The target is a PorT family protein from Hymenobacter.

Target sequence: MKTVSLFALGLLAAPVLSQAQTGQPVRFGLKAGATLSTIVGPGTSGDPKVSPLVGGMGGVFATVPLGAAQRWFLQPELLYSQQGYRLSHPATEYDARFRSDYLKLPLLLGIARGGFFAAVGPQAGYLVQVRNTYHSQQVSPAGVPLGPTETINTDLRYYRRWEFSAVAAVGYRWHCGAGLELRYSDTFFSQSHDGLSSNYGYPNAHSLSGQIQASYLLPWH

Starting binder sequence: MTELEKRAEKIAEEDPDFGNMLKDPSYMPIYRHAAKGGISDENVEKFISVLYYLYRKYKEKKSQ

Predicted structure:
Amino acid sequence: MKTVSLFALGLLAAPVLSQAQTGQPVRFGLKAGATLSTIVGPGTSGDPKVSPLVGGMGGVFATVPLGAAQRWFLQPELLYSQQGYRLSHPATEYDARFRSDYLKLPLLLGIARGGFFAAVGPQAGYLVQVRNTYHSQQVSPAGVPLGPTETINTDLRYYRRWEFSAVAAVGYRWHCGAGLELRYSDTFFSQSHDGLSSNYGYPNAHSLSGQIQASYLLPWH
Amino acid sequence: MTELEKRAEKIAEEDPDFGNMLKDPSYMPIYRHAAKGGISDENVEKFISVLYYLYRKYKEKKSQ
């Protein structure tokens, strides 16, 4: 967190310097929201059932106007975001939740008109935490029922740390600087580190995330 | 290999039906996620007990 703050300050300072060179105003903002994420791909339909997981997100962003018309903009962001999925197998009473927390760096190109905006761009993510929760029954090797159990795992040892995705967003910004946004992301290219993956149960699946975000452009003057 | 994988494969060598369960489409995703990084070393024995429960259910379904 503290080292991220120094990086975030650097990200915010760079657009201000560009503003001085181009004469175009740069604005900075905060955002927070809720996420709904899942995985899709071969084997994710049927039993066991894959279901979406709810999470949260928050962070900072800058809006850098482009061109004389000022309808186009670049929007670099630094976000802390939760994603994952749920897995249930009713026939065996197995139920699990897989949550991954990422530090994400979207770089969006957008267009705005009349308060409405739309944006798209790439996003890199760095995995910082997992919290996997498992509920199931147990039986000894000798066949003795051992009752229900809950296991929580936070070990990152075998997880892929980097994730790459595409982002699309639409939203509305009021004149006061407040904004509301719907965002969609899809992991379309992943890099394995020593064969590691964030969706090991479904090796050919990719992550989808939908978000509703509230934002506020800070007064700058 | 993770510790869970080592334990589960040793069981499967001694009991081929257990190995068949681990490859069954209805059970394989449960095993793979846990085996590839979802279960820490201190919880391996607990999850083996979970796998034996799943195995009991698997054999019950096969016998019907």
């Amino acid at each position: 967190m503290k080292t991220v703050s120094l990086f975030a300050l650097g990200l915010l300072a760079a657009p201000v310097l560009s503003q001085a060179q181009t004469g175009q105003p740069v604005r900075f903002g905060l955002k927070a929201g809720a996420t709904l994420s899942t995985i899709v791909g071969p084997g994710t339909s049927g039993d066991p059932k894959v279901s979406p997981l709810v999470g949260g997100m928050g962070g900072v962003f800058a809006t850098v106007p482009l061109g004389a018309a000022q309808r186009w903009f670049l929007q670099p962001e630094l976000l802390y975001s939760q994603q994952g999925y749920r897995l249930s197998h009713p026939a065996t009473e197995y139920d699990a939740r897989f949550r991954s927390d990422y530090l994400k760096l979207p770089l969006l190109l957008g267009i705005a008109r009349g308060g409405f905006f739309a944006a798209v761009g790439p996003q890199a993510g760095y995995l910082v935490q997992v919290r996997n929760t498992y509920h199931s029954q147990q039986v000894s090797p000798a066949g003795v029922p051992l009752g229900p159990t809950e296991t929580i795992n936070t070990d990152l040892r075998y997880y892929r740390r980097w994730e790459f995705s595409a982002v699309a967003a639409v939203g509305y910004r009021w004149h006061c600087g407040a904004g509301l946004e719907l965002r969609y992301s899809d992991t379309f290219f992943s890099q394995s580190h020593d064969g590691l993956s964030s969706n090991y149960g479904y090796p050919n699946a990719h992550s989808l995330s939908g978000q509703i975000q509230a934002s506020y452009l800070l007064p700058w003057h | 290999m993770t510790e869970l994988e080592k334990r589960a494969e040793k069981i499967a060598e001694e009991d081929p039906d257990f190995g068949n369960m681990l490859k069954d489409p209805s059970y394989m995703p449960i095993y793979r996620h846990a085996a590839k990084g979802g279960i820490s070393d201190e919880n391996v024995e607990k999850f083996i007990s979970v796998l034996y429960y799943l195995y009991r259910k698997y054999k019950e379904k096969k016998s019907q």

All structures and effects on binding described here are predicted by computation, and none is measured in the laboratory.

## Trial 1: H33Q

With H33Q in the binder, computed binding goes down sharply. In the parent sequence, His33 of helix 3 rests against target Phe98 and hydrogen-bonds to target Tyr134. The variant cannot be placed reliably on the target, so its contacts are unknown, and the substitution is dropped.

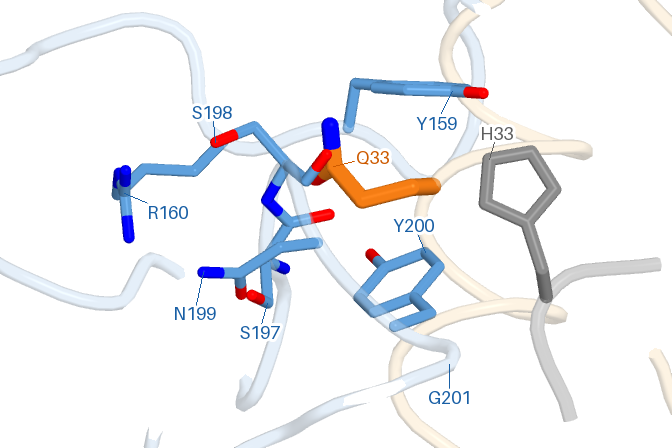
H33Q is overlaid on the parent pose near target Asn199, Tyr200 and Gly201, with the old side chain gray, the new one orange and target residues blue. Dashes in these pictures mark polar contacts in a single prediction; the discussion ignores those that don't recur across predictions.

## Trial 2: I30T/I39L/K57L

The calculation strongly disfavors I30T/I39L/K57L. Binder Ile30 normally meets target Pro48, His89 and Tyr94, while Ile39 touches target Tyr134 and Lys57 touches target Thr92. No dependable complex emerges. The smaller, more polar threonine may suit those rings poorly, but no single substitution can be blamed, and none is kept.

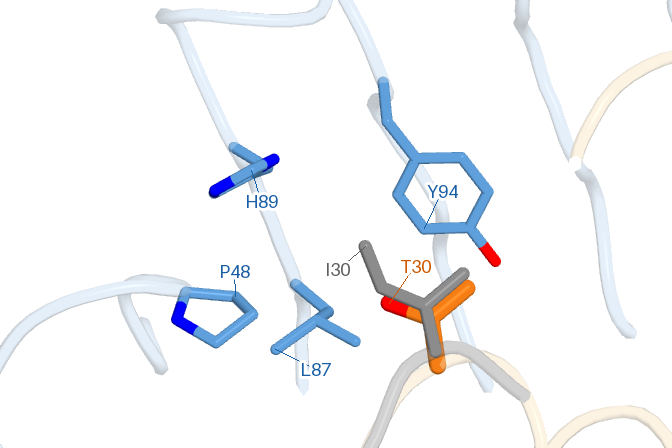
I30T is overlaid on the parent pose among target Pro48, Leu87, His89 and Tyr94.

## Trial 3: I30M/H33Q/Y53R

With I30M/H33Q/Y53R, computed binding goes up, and this variant becomes the parent sequence. Binder Met30 keeps the isoleucine's partners. Gln33 stays against target Phe98 but trades the hydrogen bond to target Tyr134 for bonds to Tyr85 and the backbone of Tyr200 and Gly201, a role suited to an amide that both donates and accepts. In helix 4, Arg53 keeps the tyrosine's contacts with target Gln137 and Val139, loses those with Thr92 and Gln138, and forms a salt bridge to Glu93.

Since H33Q alone is disfavored, its effect appears to depend on the accompanying substitutions.

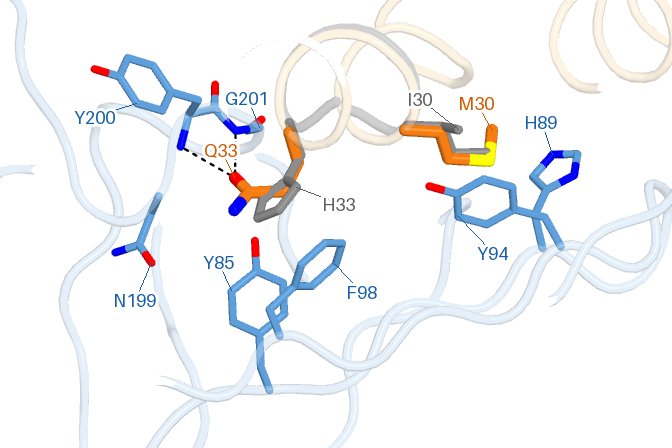
H33Q and I30M are shown with target Tyr85, His89, Tyr94, Phe98 and Tyr200.

## Trial 4: F47W

F47W lowers computed binding steeply and is discarded. Binder Phe47, in helix 4, lies against target Tyr94 and Tyr134. The larger indole may be hard to accommodate in this particular sequence, although the modelled complex is too uncertain to show that.

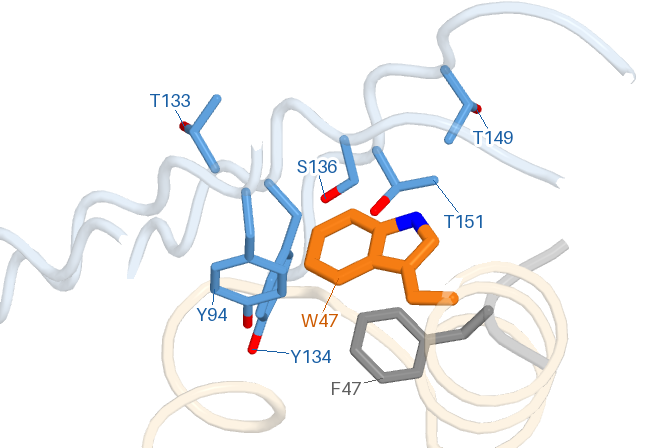
F47W is superimposed on the parent pose beside target Tyr94, Tyr134 and Thr151.

## Trial 5: D41Y/N43S

The pair D41Y/N43S is heavily disfavored by the calculation. Early in helix 4, binder Asp41 grazes target Arg157, and Asn43 rests on target Thr151. Removing a negative charge near the arginine or shortening residue 43 could be costly, but the variant has no trustworthy placement. The parent sequence stands.

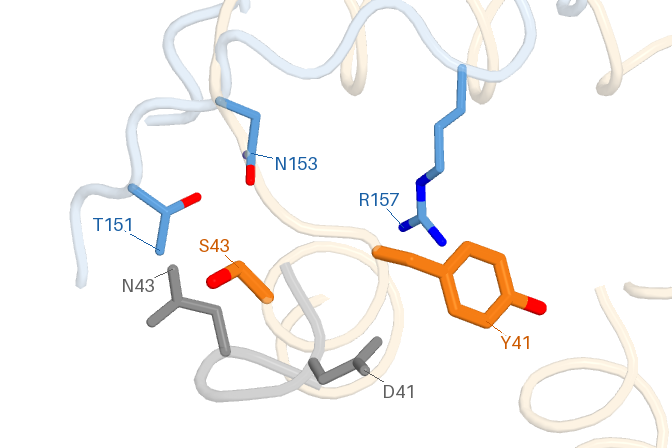
D41Y and N43S are overlaid on the parent pose near target Thr151, Asn153 and Arg157.

## Trial 6: R53Y

The reversion R53Y sends computed binding far down. Tyrosine cannot reproduce the salt bridge from binder Arg53 to target Glu93, and no reliable bound arrangement is found. This trial isolates one substitution from trial 3: alongside Met30 and Gln33, arginine is much preferred to tyrosine, and it stays.

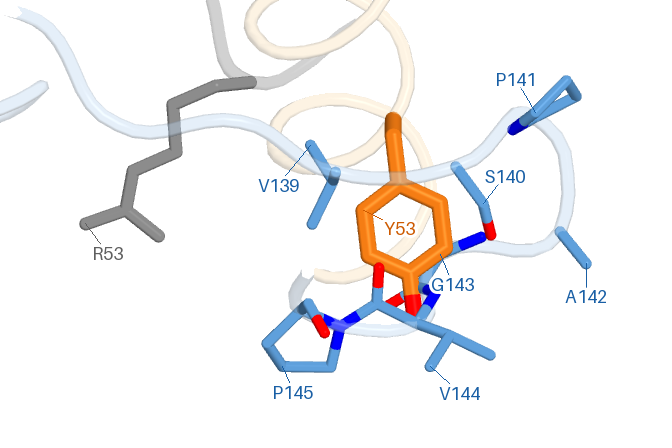
R53Y is superimposed on the parent pose with target residues Val139 through Pro145.

## Trial 7: R56E

R56E is strongly disfavored and is not kept. Binder Arg56, in helix 4, only brushes target Val139 and Gly143. This largely nonpolar stretch offers a carboxylate no obvious partner, which may explain the result, though the variant's position on the target is unresolved.

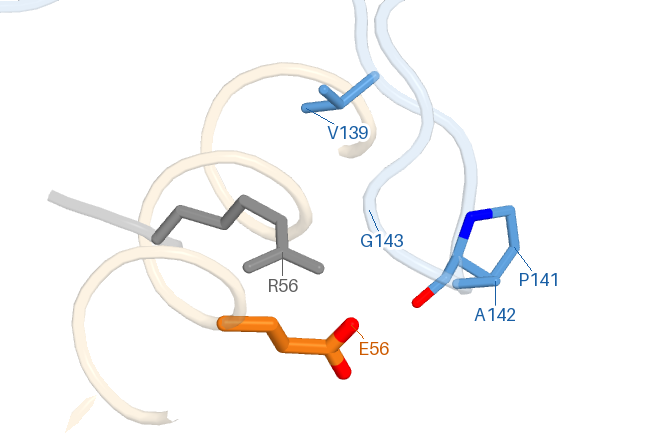
R56E is overlaid on the parent pose near target Val139, Pro141, Ala142 and Gly143.

## Trial 8: R56F

R56F is favored by the calculation and enters the parent sequence. Where arginine makes only glancing contact, binder Phe56 lies against target Val139, Pro141, Ala142 and Gly143. The likely lesson is that this loop suits a hydrophobic ring better than a charge of either sign.

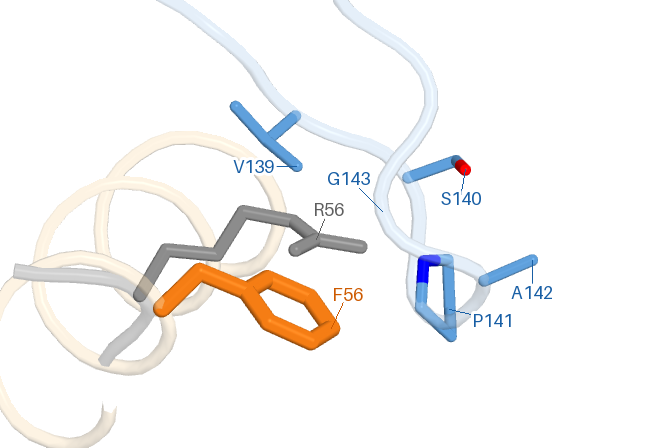
R56F is shown with target residues Val139 through Gly143.

## Trial 9: R53V

With R53V, computed binding falls sharply, so arginine remains. In the current parent sequence, binder Arg53 is modelled hydrogen-bonding to the backbone of target Ala91 and touching Thr92, Gln137 and Val139. Valine preserves the packing and adds target Gln138, but loses the hydrogen bond. Packing alone seems insufficient here.

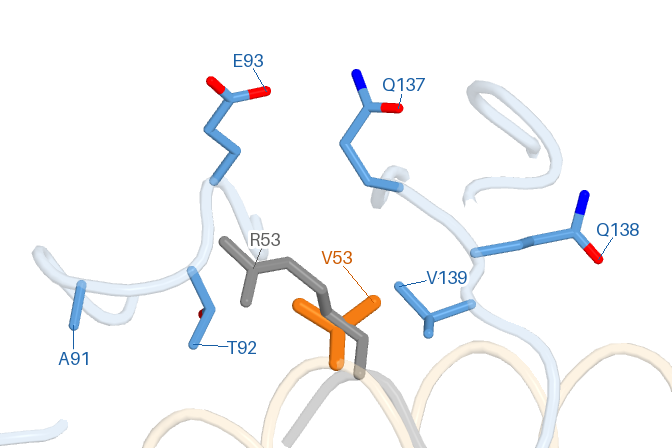
R53V is shown with target Ala91, Thr92, Glu93 and Gln137 through Val139.

## Trial 10: M28K/L54F

M28K/L54F raises computed binding, and both substitutions are carried forward. Binder residue 28, in helix 3, has no persistent target contact before or after. In helix 4, Phe54 keeps the leucine's contact with target Thr92 and also reaches Tyr94, while binder Met30 gains target Leu87. The ring's greater reach is a plausible cause, but L54F is not tested alone.

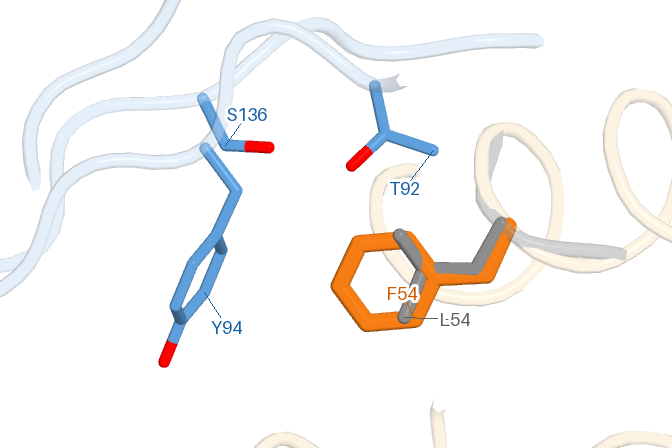
L54F is shown beside target Thr92, Tyr94 and Ser136.

## Trial 11: M1I

The calculation strongly disfavors M1I, which is dropped. Binder Met1 skims target Tyr158, whereas isoleucine makes no lasting contact. Elsewhere, binder Met30 loses target Leu87, and binder Gly38 and Arg53 lose their hydrogen bonds to target Tyr134 and Ala91, respectively. The faint terminal contact does not explain so large an effect.

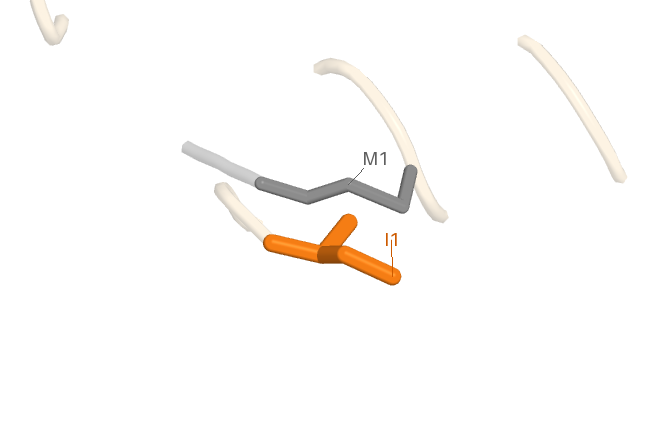
M1I is shown with no target residue close enough to draw.

## Trial 12: P25L/K36W/R53K

With P25L/K36W/R53K, computed binding goes down steeply, and the parent sequence is retained. In the binder's loops, Pro25 lightly touches target Asp47 and Pro48, and Lys36 leans on target Tyr200. Arg53 supplies the bond to target Ala91. The variant yields no credible complex, so the effects cannot be separated.

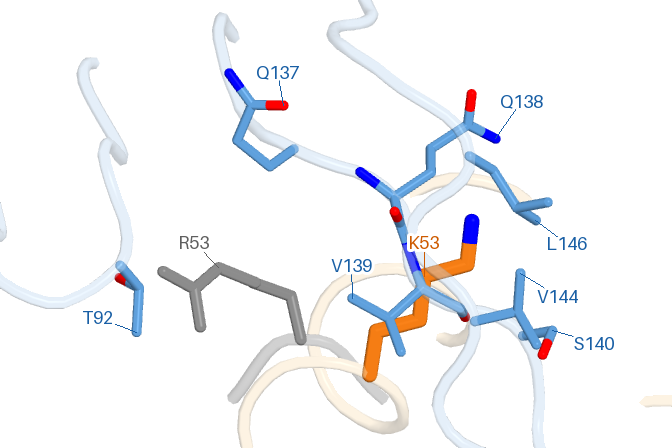
R53K is overlaid on the parent pose near target Thr92, Gln137 and Val139.

## Trial 13: Q33H/K36Y/F54I

Q33H/K36Y/F54I is disfavored and set aside. Binder His33 regains the hydrogen bond to target Tyr134 but gives up those made by glutamine. Tyr36 contacts target Leu196 in place of Tyr200, and Ile54 keeps target Thr92 without reaching Tyr94. Binder Arg53 also loses its bond to target Ala91. Any of these changes could contribute.

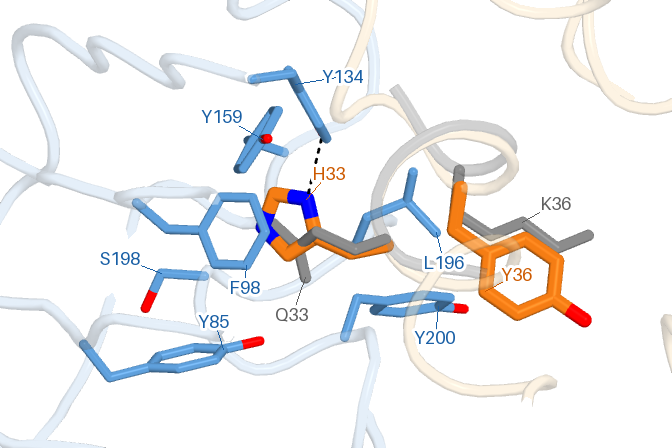
Q33H and K36Y are shown with target Tyr85, Phe98, Tyr134, Leu196 and Tyr200.

## Trial 14: P25V/R53L

P25V/R53L brings a large drop in computed binding and is discarded. Binder Val25 grazes only target Asp47. Leu53 retains the arginine's packing but cannot hydrogen-bond to target Ala91, echoing trial 9. Binder Tyr27, Pro29 and Met30 also lose target His89, Pro48 and Leu87, respectively, so replacing the nearby rigid proline may matter too.

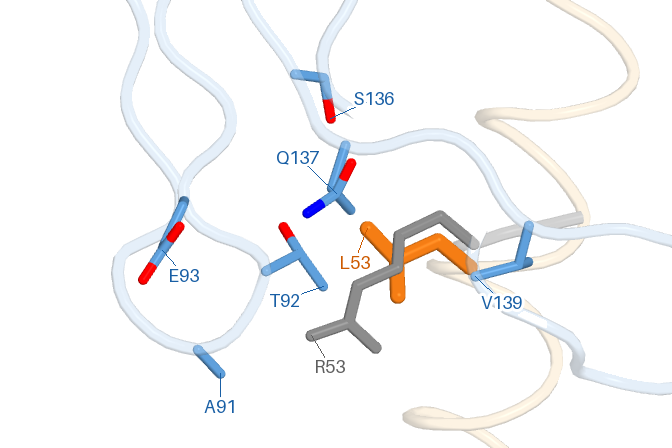
R53L is shown with target Ala91, Thr92, Gln137 and Val139.

## Trial 15: S26M/P29L/K36L

Under S26M/P29L/K36L, computed binding goes down, and the parent sequence stands. Binder Met26 sits more fully than serine against target Asp47, Pro48 and His89, while Leu29 and Leu36 keep their predecessors' partners. Binder Phe47 and Val50 gain target Tyr94, but Met30 loses target Leu87. Hydrogen bonds from binder Gln33 to target Gly201 and from binder Gly38 to target Tyr134 also disappear. The added packing apparently does not repay these losses.

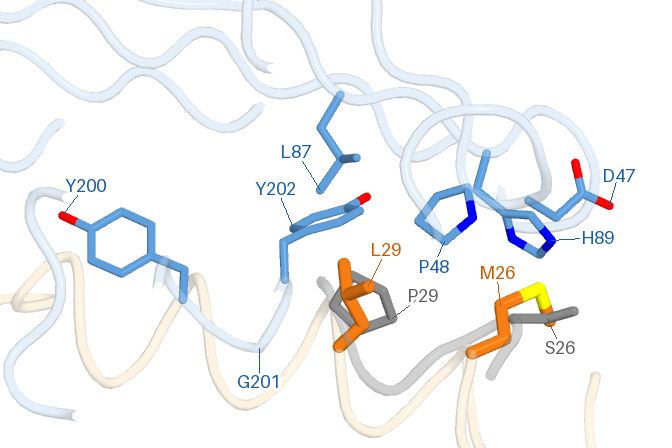
S26M and P29L are shown near target Asp47, Pro48, His89 and Tyr202.

## Trial 16: R53K

R53K leaves computed binding essentially unchanged, and arginine is retained. Binder Lys53 keeps the same packing and replaces the bond to target Ala91 with a salt bridge to Glu93. A long side chain with a polar tip can apparently use either partner. The drop in trial 12 therefore probably involves P25L, K36W or their combination with lysine.

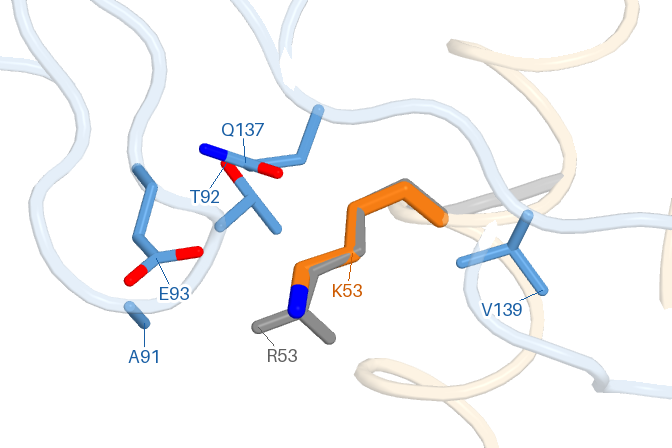
R53K is shown with target Ala91, Thr92, Glu93, Gln137 and Val139.

## Trial 17: A34N/Y52L

A34N/Y52L is heavily disfavored, and neither substitution is kept. Binder Ala34, in helix 3, scarcely meets target Tyr134, whereas asparagine rests against it and hydrogen-bonds to target Tyr94. In helix 4, Tyr52 covers target Val139, Ser140 and Pro141, but leucine only brushes Val139. Losing that coverage may outweigh the new bond, although contacts also shift elsewhere.

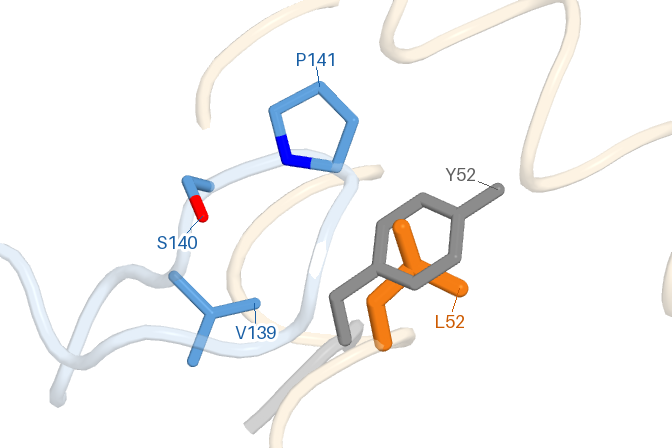
Y52L is shown beside target Val139, Ser140 and Pro141.

## Trial 18: T2Y/F47W/R53Q

With T2Y/F47W/R53Q, computed binding stays about level, and the parent sequence is unchanged. Binder Tyr2 touches target Tyr158, as threonine does. Trp47 keeps target Tyr134 and adds packing and a hydrogen bond with Thr151. Gln53 bonds to the backbone of target Thr92 instead of Ala91, consistent with a preference for a polar tip. F47W, strongly disfavored in trial 4, is thus tolerated in a different sequence context.

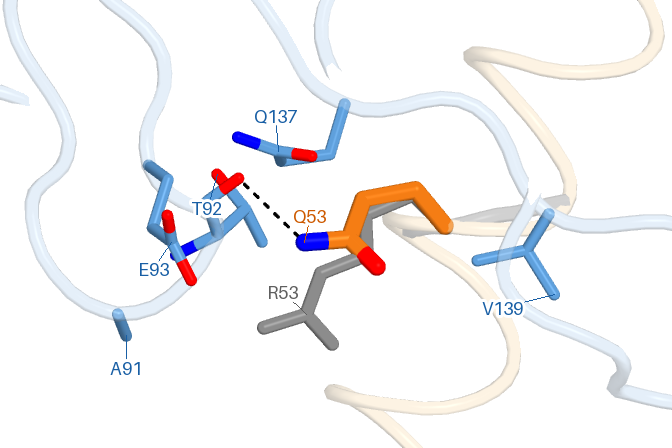
R53Q is shown with target Ala91, Thr92, Glu93, Gln137 and Val139.

## The final design

The best design is that of trial 10. It carries M28K/I30M/H33Q/Y53R/L54F/R56F, its interface is confidently predicted, and its computed binding is far above that of the starting sequence.

Final binder sequence: MTELEKRAEKIAEEDPDFGNMLKDPSYKPMYRQAAKGGISDENVEKFISVLYRFYFKYKEKKSQ

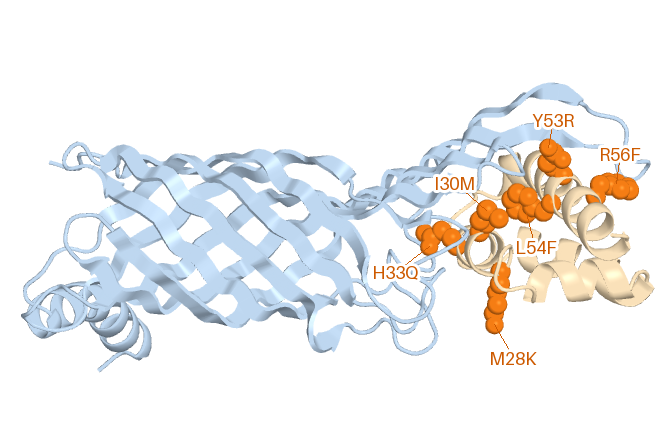
The final complex is shown with the target pale blue, the binder pale orange and the side chains that differ from the start as orange spheres.

## What the target wants

In binder helix 3, the predictions favor a hydrophobic residue at position 30 against target Pro48, Leu87, His89 and Tyr94. They favor glutamine at 33, bonding to target Tyr85 and the backbone of Tyr200 and Gly201, when Met30 and Arg53 accompany it. In the following loop, binder Gly37, Gly38 and Ser40 use their backbone to engage target Asn153, with Gly38 also reaching target Tyr134.

In helix 4, the predictions favor aromatic rings: Phe47 on target Tyr134, Phe54 on target Thr92 and Tyr94, and Tyr52 and Phe56 along the target segment from Val139 to Gly143. Binder Ser49 pairs its backbone with that of target Val139. Position 53 is best served by a long side chain with a polar end, such as arginine or lysine, that can bond within the target stretch from Ala91 to Glu93.

The predictions argue against valine or a return to tyrosine at binder position 53, glutamate at 56 and, for unclear reasons, isoleucine at 1. They also disfavor combinations that replace Pro25, Lys36, Tyr52 or the Asp41 and Asn43 pair, though those individual effects remain unresolved.